Minibinder design against a Panagrolaimidae protein-disulfide reductase

Target sequence: MASLFTDIPLKRNGGGAATAEDLKGKMVALYFSAHWCPPCREFTPKLKKFYEEAVNAGLEIVFISWDNTAKDQEAYLNKAHGNWLYIPHGDAGIEKLNKKYNMRGVPWLVLLNNDGSKAINDVVDDVEDLTVKDALKKWADKVV

Starting binder: MDEKQEKYLRKIIEKYPESMSEEEMEEYLKKILGFFSKDPEYVEKKTARFMKRFKKVKKRRRQ

Folding the sequences together gives this model.
């Protein structure tokens, strides 16, 4: 996991620690989203509710913004996102990750194992359709 | 068109017919398709095709 983000800055929405230590021992979900995207605005509150329980069970989220400006990213984070991590607008890491996971649109959620070597692409429906416990179990069974 | 992208966009259309106006869905589709294609005629043609499906789904859900 740390190698995936070595040259990519991270911040935490709402402040607080945003280091490689925050990812150690966790499953990481990459959340591709944008404020201009109506399906994303519907999904983000569901992901926030999911995260409130899942964070205590070892899930971390990193928001990868498709927003056009830093101001749009900040507004979206403030209005709708949980206290997870994000890549600051304008960083090359956003386009690097867009390309790495062959994105087809937003909202899009990629679930990574601890070292980032395995991915489940895309898990948006799991967040909407499963309990936190069932989703985490399903994901752990697939990425081991 | 990429088969994976078509499947994805069909899912979006089926999932959100009540929460999105036709104008909102059309703008969303143009932005998504335009991210992956530099050909404006392709984007317009594909957007229109998906909008036909969206309108059918939305009408069916009203009933």
């Amino acid at each position: 996991m740390a190698s995936l983000f070595t040259d990519i800055p991270l911040k935490r929405n709402g402040g607080g620690a945003a280091t490689a230590e925050d990812l150690k021992g966790k499953m990481v979900a990459l959340y591709f989203s944008a404020h201009w995207c109506p399906p994303c605005r519907e999904f983000t509150p569901k992901l926030k509710k999911f995260y409130e329980e899942a964070v205590n069970a070892g899930l971390e989220i990193v928001f990868i913004s498709w927003d056009n400006t830093a101001k749009d990213q900040e507004a979206y984070l403030n209005k709708a996102h949980g206290n997870w991590l994000y890549i600051p607008h304008g960083d090359a890491g956003i386009e690097k990750l867009n390309k790495k996971y062959n994105m087809r649109g937003v909202p899009w959620l990629v679930l990574l194992n601890n070292d980032g070597s395995k991915a489940i692409n895309d898990v948006v429906d799991d967040v909407e359709d499963l309990t936190v416990k069932d989703a985490l179990k399903k994901w752990a069974d697939k990425v081991v | 068109m990429d088969e994976k992208q078509e499947k994805y966009l069909r899912k979006i259309i089926e999932k959100y017919p009540e929460s999105m106006s036709e104008e909102e869905m059309e703008e969303y589709l143009k932005k998504i398709l335009g991210f992956f294609s530099k050909d404006p005629e392709y984007v317009e043609k594909k957007t229109a095709r998906f909008m036909k499906r969206f309108k059918k789904v939305k009408k069916r859900r009203r009933q």

The site runs from the target's W36, C37, P38 and P39 across the R104 to W108 segment, with W66 at one side and the acidic E42, D125 and E128 at another. The 63-residue binder meets it mainly through helices 1 and 2. All structures and binding changes here are computational predictions, not observations. Every mutation is in the binder, and each mutant is compared with the working design, the best so far.

Mutant 1. Y16->I with I32->K is predicted to bind far worse. Y16 lay against target P39 and E42, and I32 against target W36 and G105, but the mutant finds no reliable placement. Removing a ring and putting charge into a nonpolar contact could each be responsible.

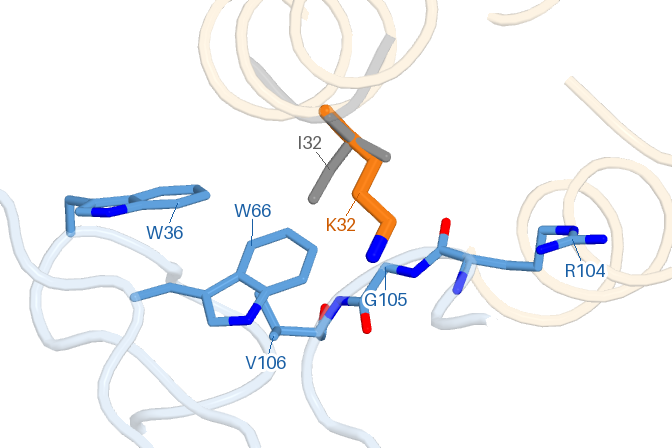
I32->K overlaid on the earlier pose near target W36 and G105, with the old side chain gray, the new one orange and the target blue. In every panel, a dashed line is a polar contact in that particular model; a bond that most other predictions lack is treated as absent in the text.

Mutant 2. With Y8->F and F35->R, predicted affinity comes out ahead, and this becomes the working design. F8 gives up hydrogen bonds to the target's V106 and P107 backbone but lies along G105 through W108. R35, in helix 2, keeps the contact with target W66 and adds a salt bridge to E95. Arginine may suit a spot where an aromatic ring and an acid are neighbors.

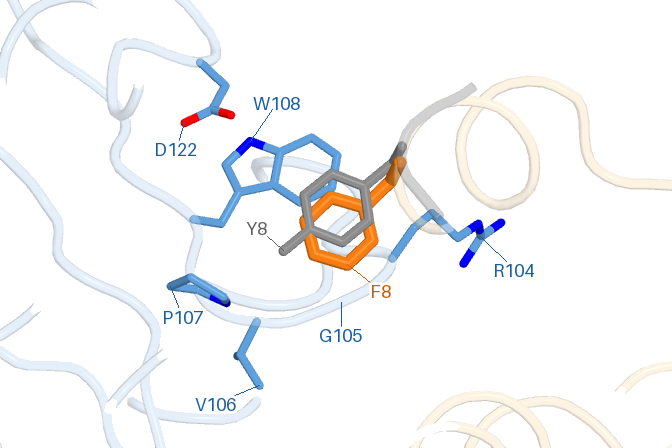
Y8->F beside target G105, V106, P107 and W108.

Mutant 3. K4->H with R35->P greatly destabilizes the modelled complex. H4 still rests on target R104 and W108 but lacks the lysine's hydrogen bonds to the Y101 and N102 backbone. P35 loses target W66 and E95, and proline may also distort helix 2.

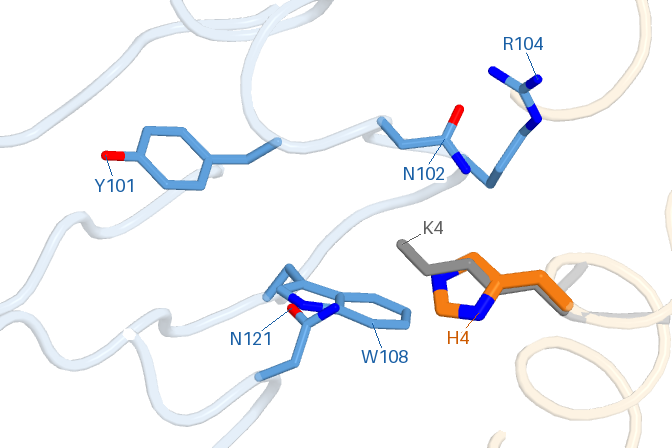
K4->H near target Y101, N102, R104 and W108.

Mutant 4. With I32->K and F36->E, computed binding appears sharply diminished. No dependable pose emerges. Charges replace the nonpolar groups that covered target W36, G105, W66 and R104, which probably makes this patch costly to bury. Both failures with K32 include a second mutation, so its share is uncertain.

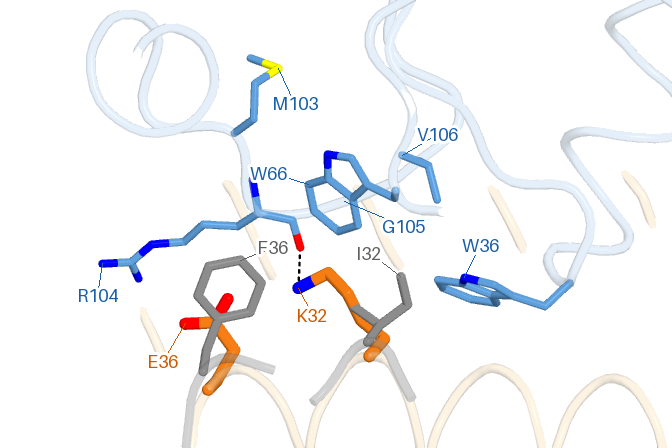
I32->K and F36->E near target W36, W66 and R104.

Mutant 5. Q5->Y with K15->R is expected to weaken binding greatly. Y5 keeps the glutamine's contacts with target R104, while R15 pairs with target D125 and D129 instead of D125 and E128. Binder K4 slips off target R104, and binder F36 off W66. These modest shifts do not readily explain so large a drop.

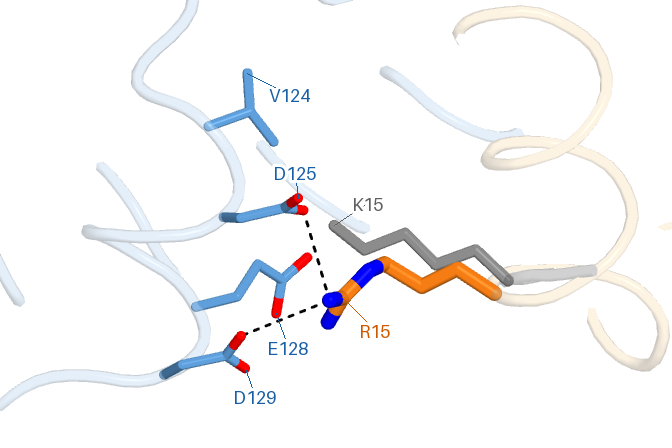
K15->R near target D125, E128 and D129.

Mutant 6. Q5->T, Y16->F and P17->A together are predicted to bind better, and all are carried forward. T5 hydrogen-bonds to target R104, where glutamine both packed and bonded to the backbone. F16 keeps target P39 and E42, and position 17 has no lasting contact either way. Alanine may favor helix 1 more than proline does, but no mutation is isolated.

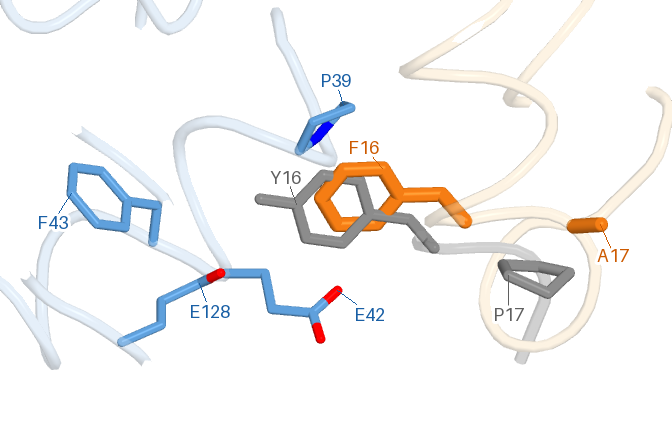
Y16->F and P17->A, with target P39 and E42.

Mutant 7. For R35->E with F36->M, predicted affinity falls far behind. E35 still meets target W66 but replaces the salt bridge to E95 with a like charge. M36 retains target R104 and loses W66, and binder T5 loses its hydrogen bond. Repulsion and the missing ring plausibly both contribute.

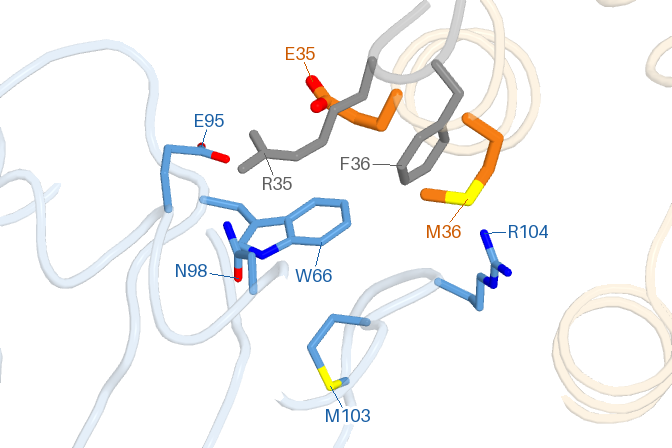
R35->E and F36->M near target W66, E95 and R104.

Mutant 8. E27->D with K46->N stabilizes the modelled complex and gives the new working design. Neither position, in helices 2 and 3, holds a steady contact before or after, and binder K11 loses a salt bridge to target D122. The contacts do not explain the gain.

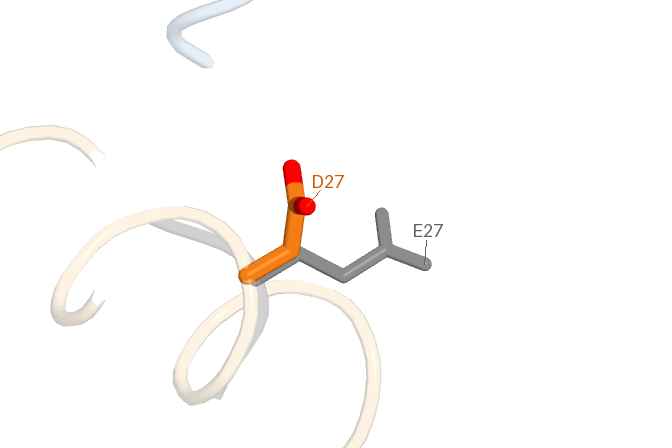
E27->D, with no target residue close enough to draw.

Mutant 9. With D2->S, K4->E and M20->F, computed binding appears much diminished. S2 drops the salt bridge to target R104. E4 forms its own but gives up the target's Y101 and N102 backbone and W108. F20 covers target P38 and P39 as methionine did, yet binder I12 and Y28 leave P39, suggesting that the larger ring may crowd its neighbors.

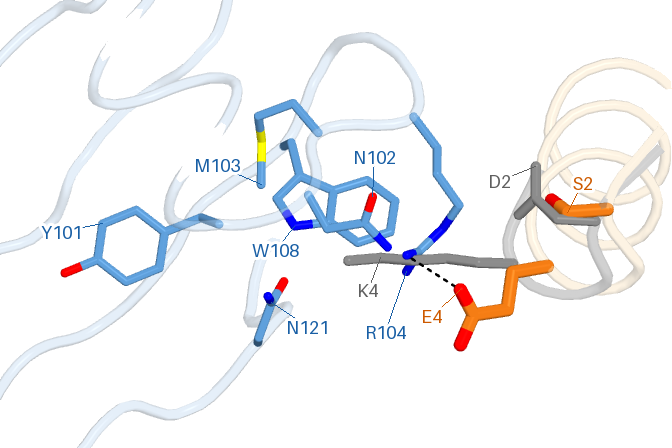
D2->S and K4->E near target Y101, N102, R104 and W108.

Mutant 10. F8->A with F16->E is expected to weaken binding severely. The model cannot place the mutant with confidence. Helix 1 loses both the ring over target G105, V106 and W108 and the ring over P39, and E16 would put an acid beside target E42.

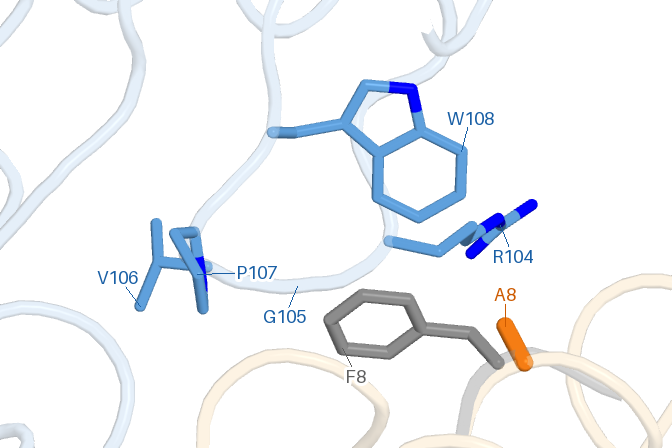
F8->A overlaid on the earlier pose near target G105, V106 and W108.

Mutant 11. K15->Q, E24->L and R35->Q together are predicted to bind worse. Q15 loses the salt bridges to target D125 and E128, and Q35 keeps target W66 but not E95. L24 turns a glancing contact with target P38 into real packing, apparently too little to offset the lost charge pairs.

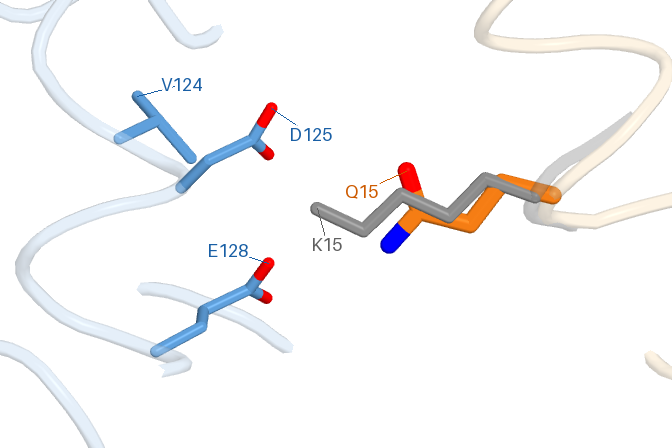
K15->Q near target D125 and E128.

Mutant 12. For I12->Y, M20->S and K31->V, predicted affinity comes out far behind. No credible pose remains. I12 and M20 shared target P39, and K31 lay against target W36. Tyrosine may be too bulky, while serine and valine may be too short to reach.

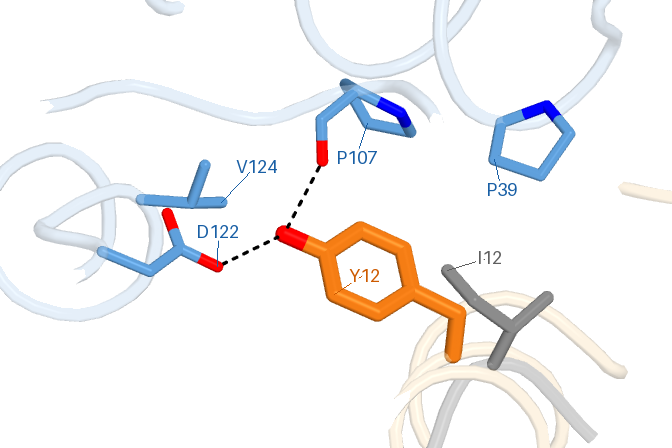
I12->Y near target P39 and P107.

Mutant 13. K4->E with F16->Y destabilizes the modelled complex. Y16 keeps the contacts with target P39 and E42. E4 hydrogen-bonds to target N102 but loses the Y101 backbone and the packing against R104 and W108, making it the likelier cause.

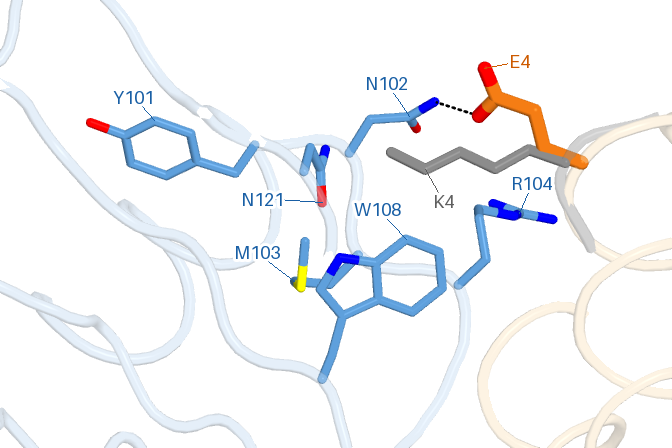
K4->E near target Y101, N102, R104 and W108.

Mutant 14. With Y28->F and F36->K, computed binding appears greatly diminished. F28 still covers target W36, C37 and P39 but has no hydroxyl for the V106 backbone. K36 leaves target W66 and only grazes the like-charged R104. Binder D2 and K4 also lose their polar contacts, so the damage seems to spread around target R104.

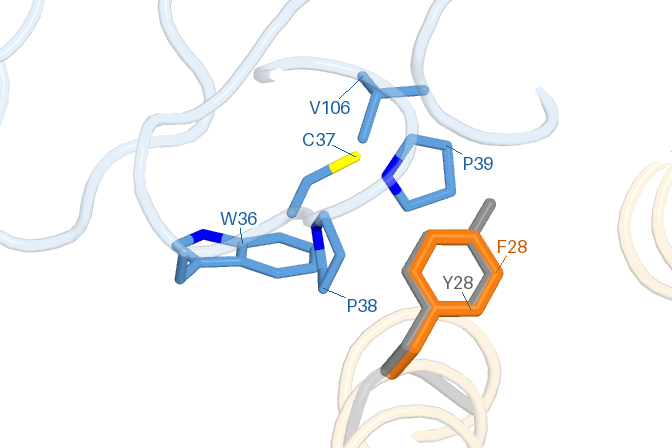
Y28->F near target W36, C37, P39 and V106.

Mutant 15. D2->F with F36->W is expected to weaken binding greatly. F2 trades the salt bridge to target R104 for packing. W36 of the binder keeps target W66 and R104, adding M103 and a hydrogen bond to the R104 backbone. The lost charge pair or the larger ring may outweigh those additions.

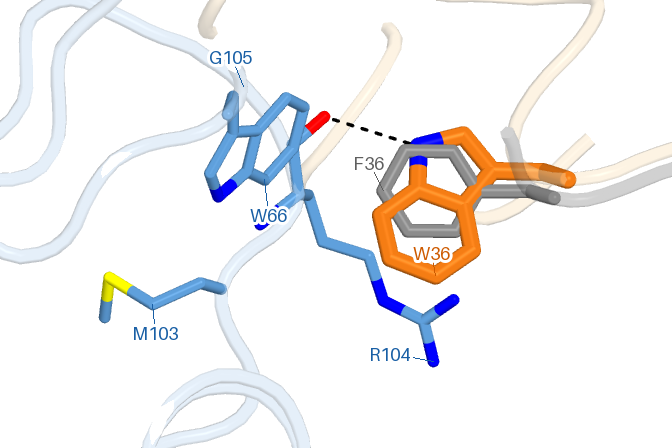
F36->W near target W66, M103 and R104.

Mutant 16. F8->P with R35->N is predicted to bind far worse. P8 keeps target W108 but loses G105 and V106, while N35 only brushes target W66 and loses E95. Binder D2 and K4 lose their polar contacts too, consistent with proline disturbing helix 1.

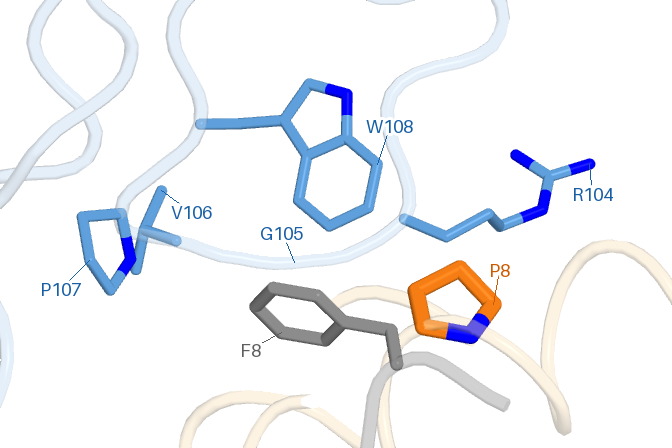
F8->P near target G105, V106 and W108.

Mutant 17. With F8->Y and F16->Y, predicted affinity comes out about even, and the working design stays. Y8 regains hydrogen bonds to the target's V106 and P107 backbone, Y16 keeps P39 and E42, and binder I12 loses P39. Either ring seems acceptable at both positions. This suggests that the partner mutations drove the changes in mutants 2, 6 and 13.

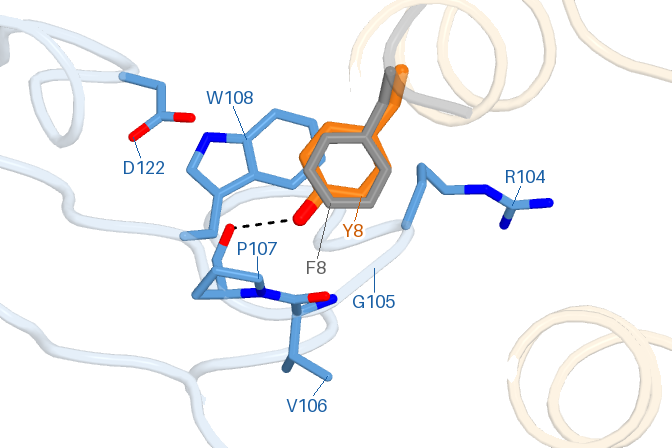
F8->Y beside target G105, V106, P107 and W108.

Mutant 18. I12->L, S19->P and F36->Y together strongly destabilize the modelled complex. L12 keeps target P39, and Y36 keeps target W66 and R104 while adding a hydrogen bond to the M103 backbone. P19 loses only a faint contact with target E42. The contacts explain little, though proline may strain the end of helix 1.

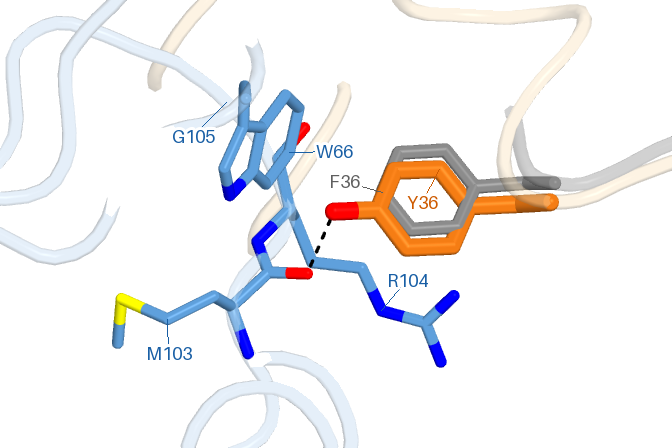
F36->Y near target W66, M103 and R104.

The best design is mutant 8, which carries Q5->T, Y8->F, Y16->F, P17->A, E27->D, F35->R and K46->N. It is predicted to bind far better than the start, with a confidently modelled interface.

Final binder: MDEKTEKFLRKIIEKFAESMSEEEMEDYLKKILGRFSKDPEYVEKNTARFMKRFKKVKKRRRQ

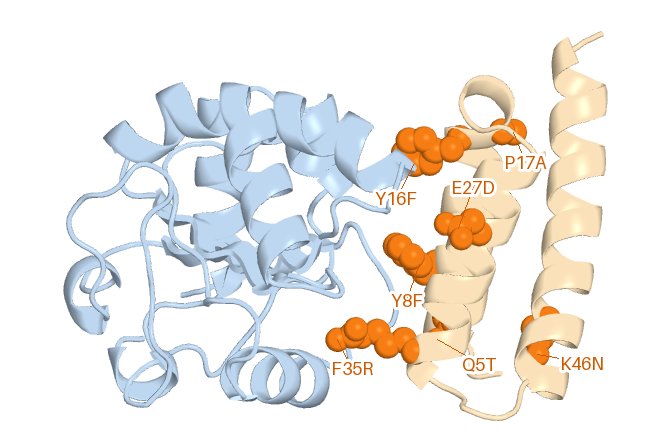
The final complex, with the target pale blue, the binder pale orange and the changed side chains as orange spheres.

The predictions favor a nonpolar center bordered by matched charges, though every mutant combines mutations and single preferences remain inferences. In the center, they favor phenylalanine or tyrosine at binder position 8, over target G105 to W108, and at 16, over P39. Binder I12 and M20 complete the packing around that proline. Binder Y28, K31 and I32 cover target W36, with Y28 also bonding to the V106 backbone. Position 36 does best as phenylalanine, spanning target W66 and R104.

At the border, the favored pairings are binder D2 with target R104, binder K4 with the Y101 and N102 backbone, binder K11 and K15 with the D125 and E128 patch, and binder R35 with W66 and E95. The predictions argue against charges at binder positions 16, 32 and 36, against removing the positive charge at 4, 15 or 35, and against new prolines in the contact helices. Larger rings at 36 also accompany predicted losses, even when they add hydrogen bonds.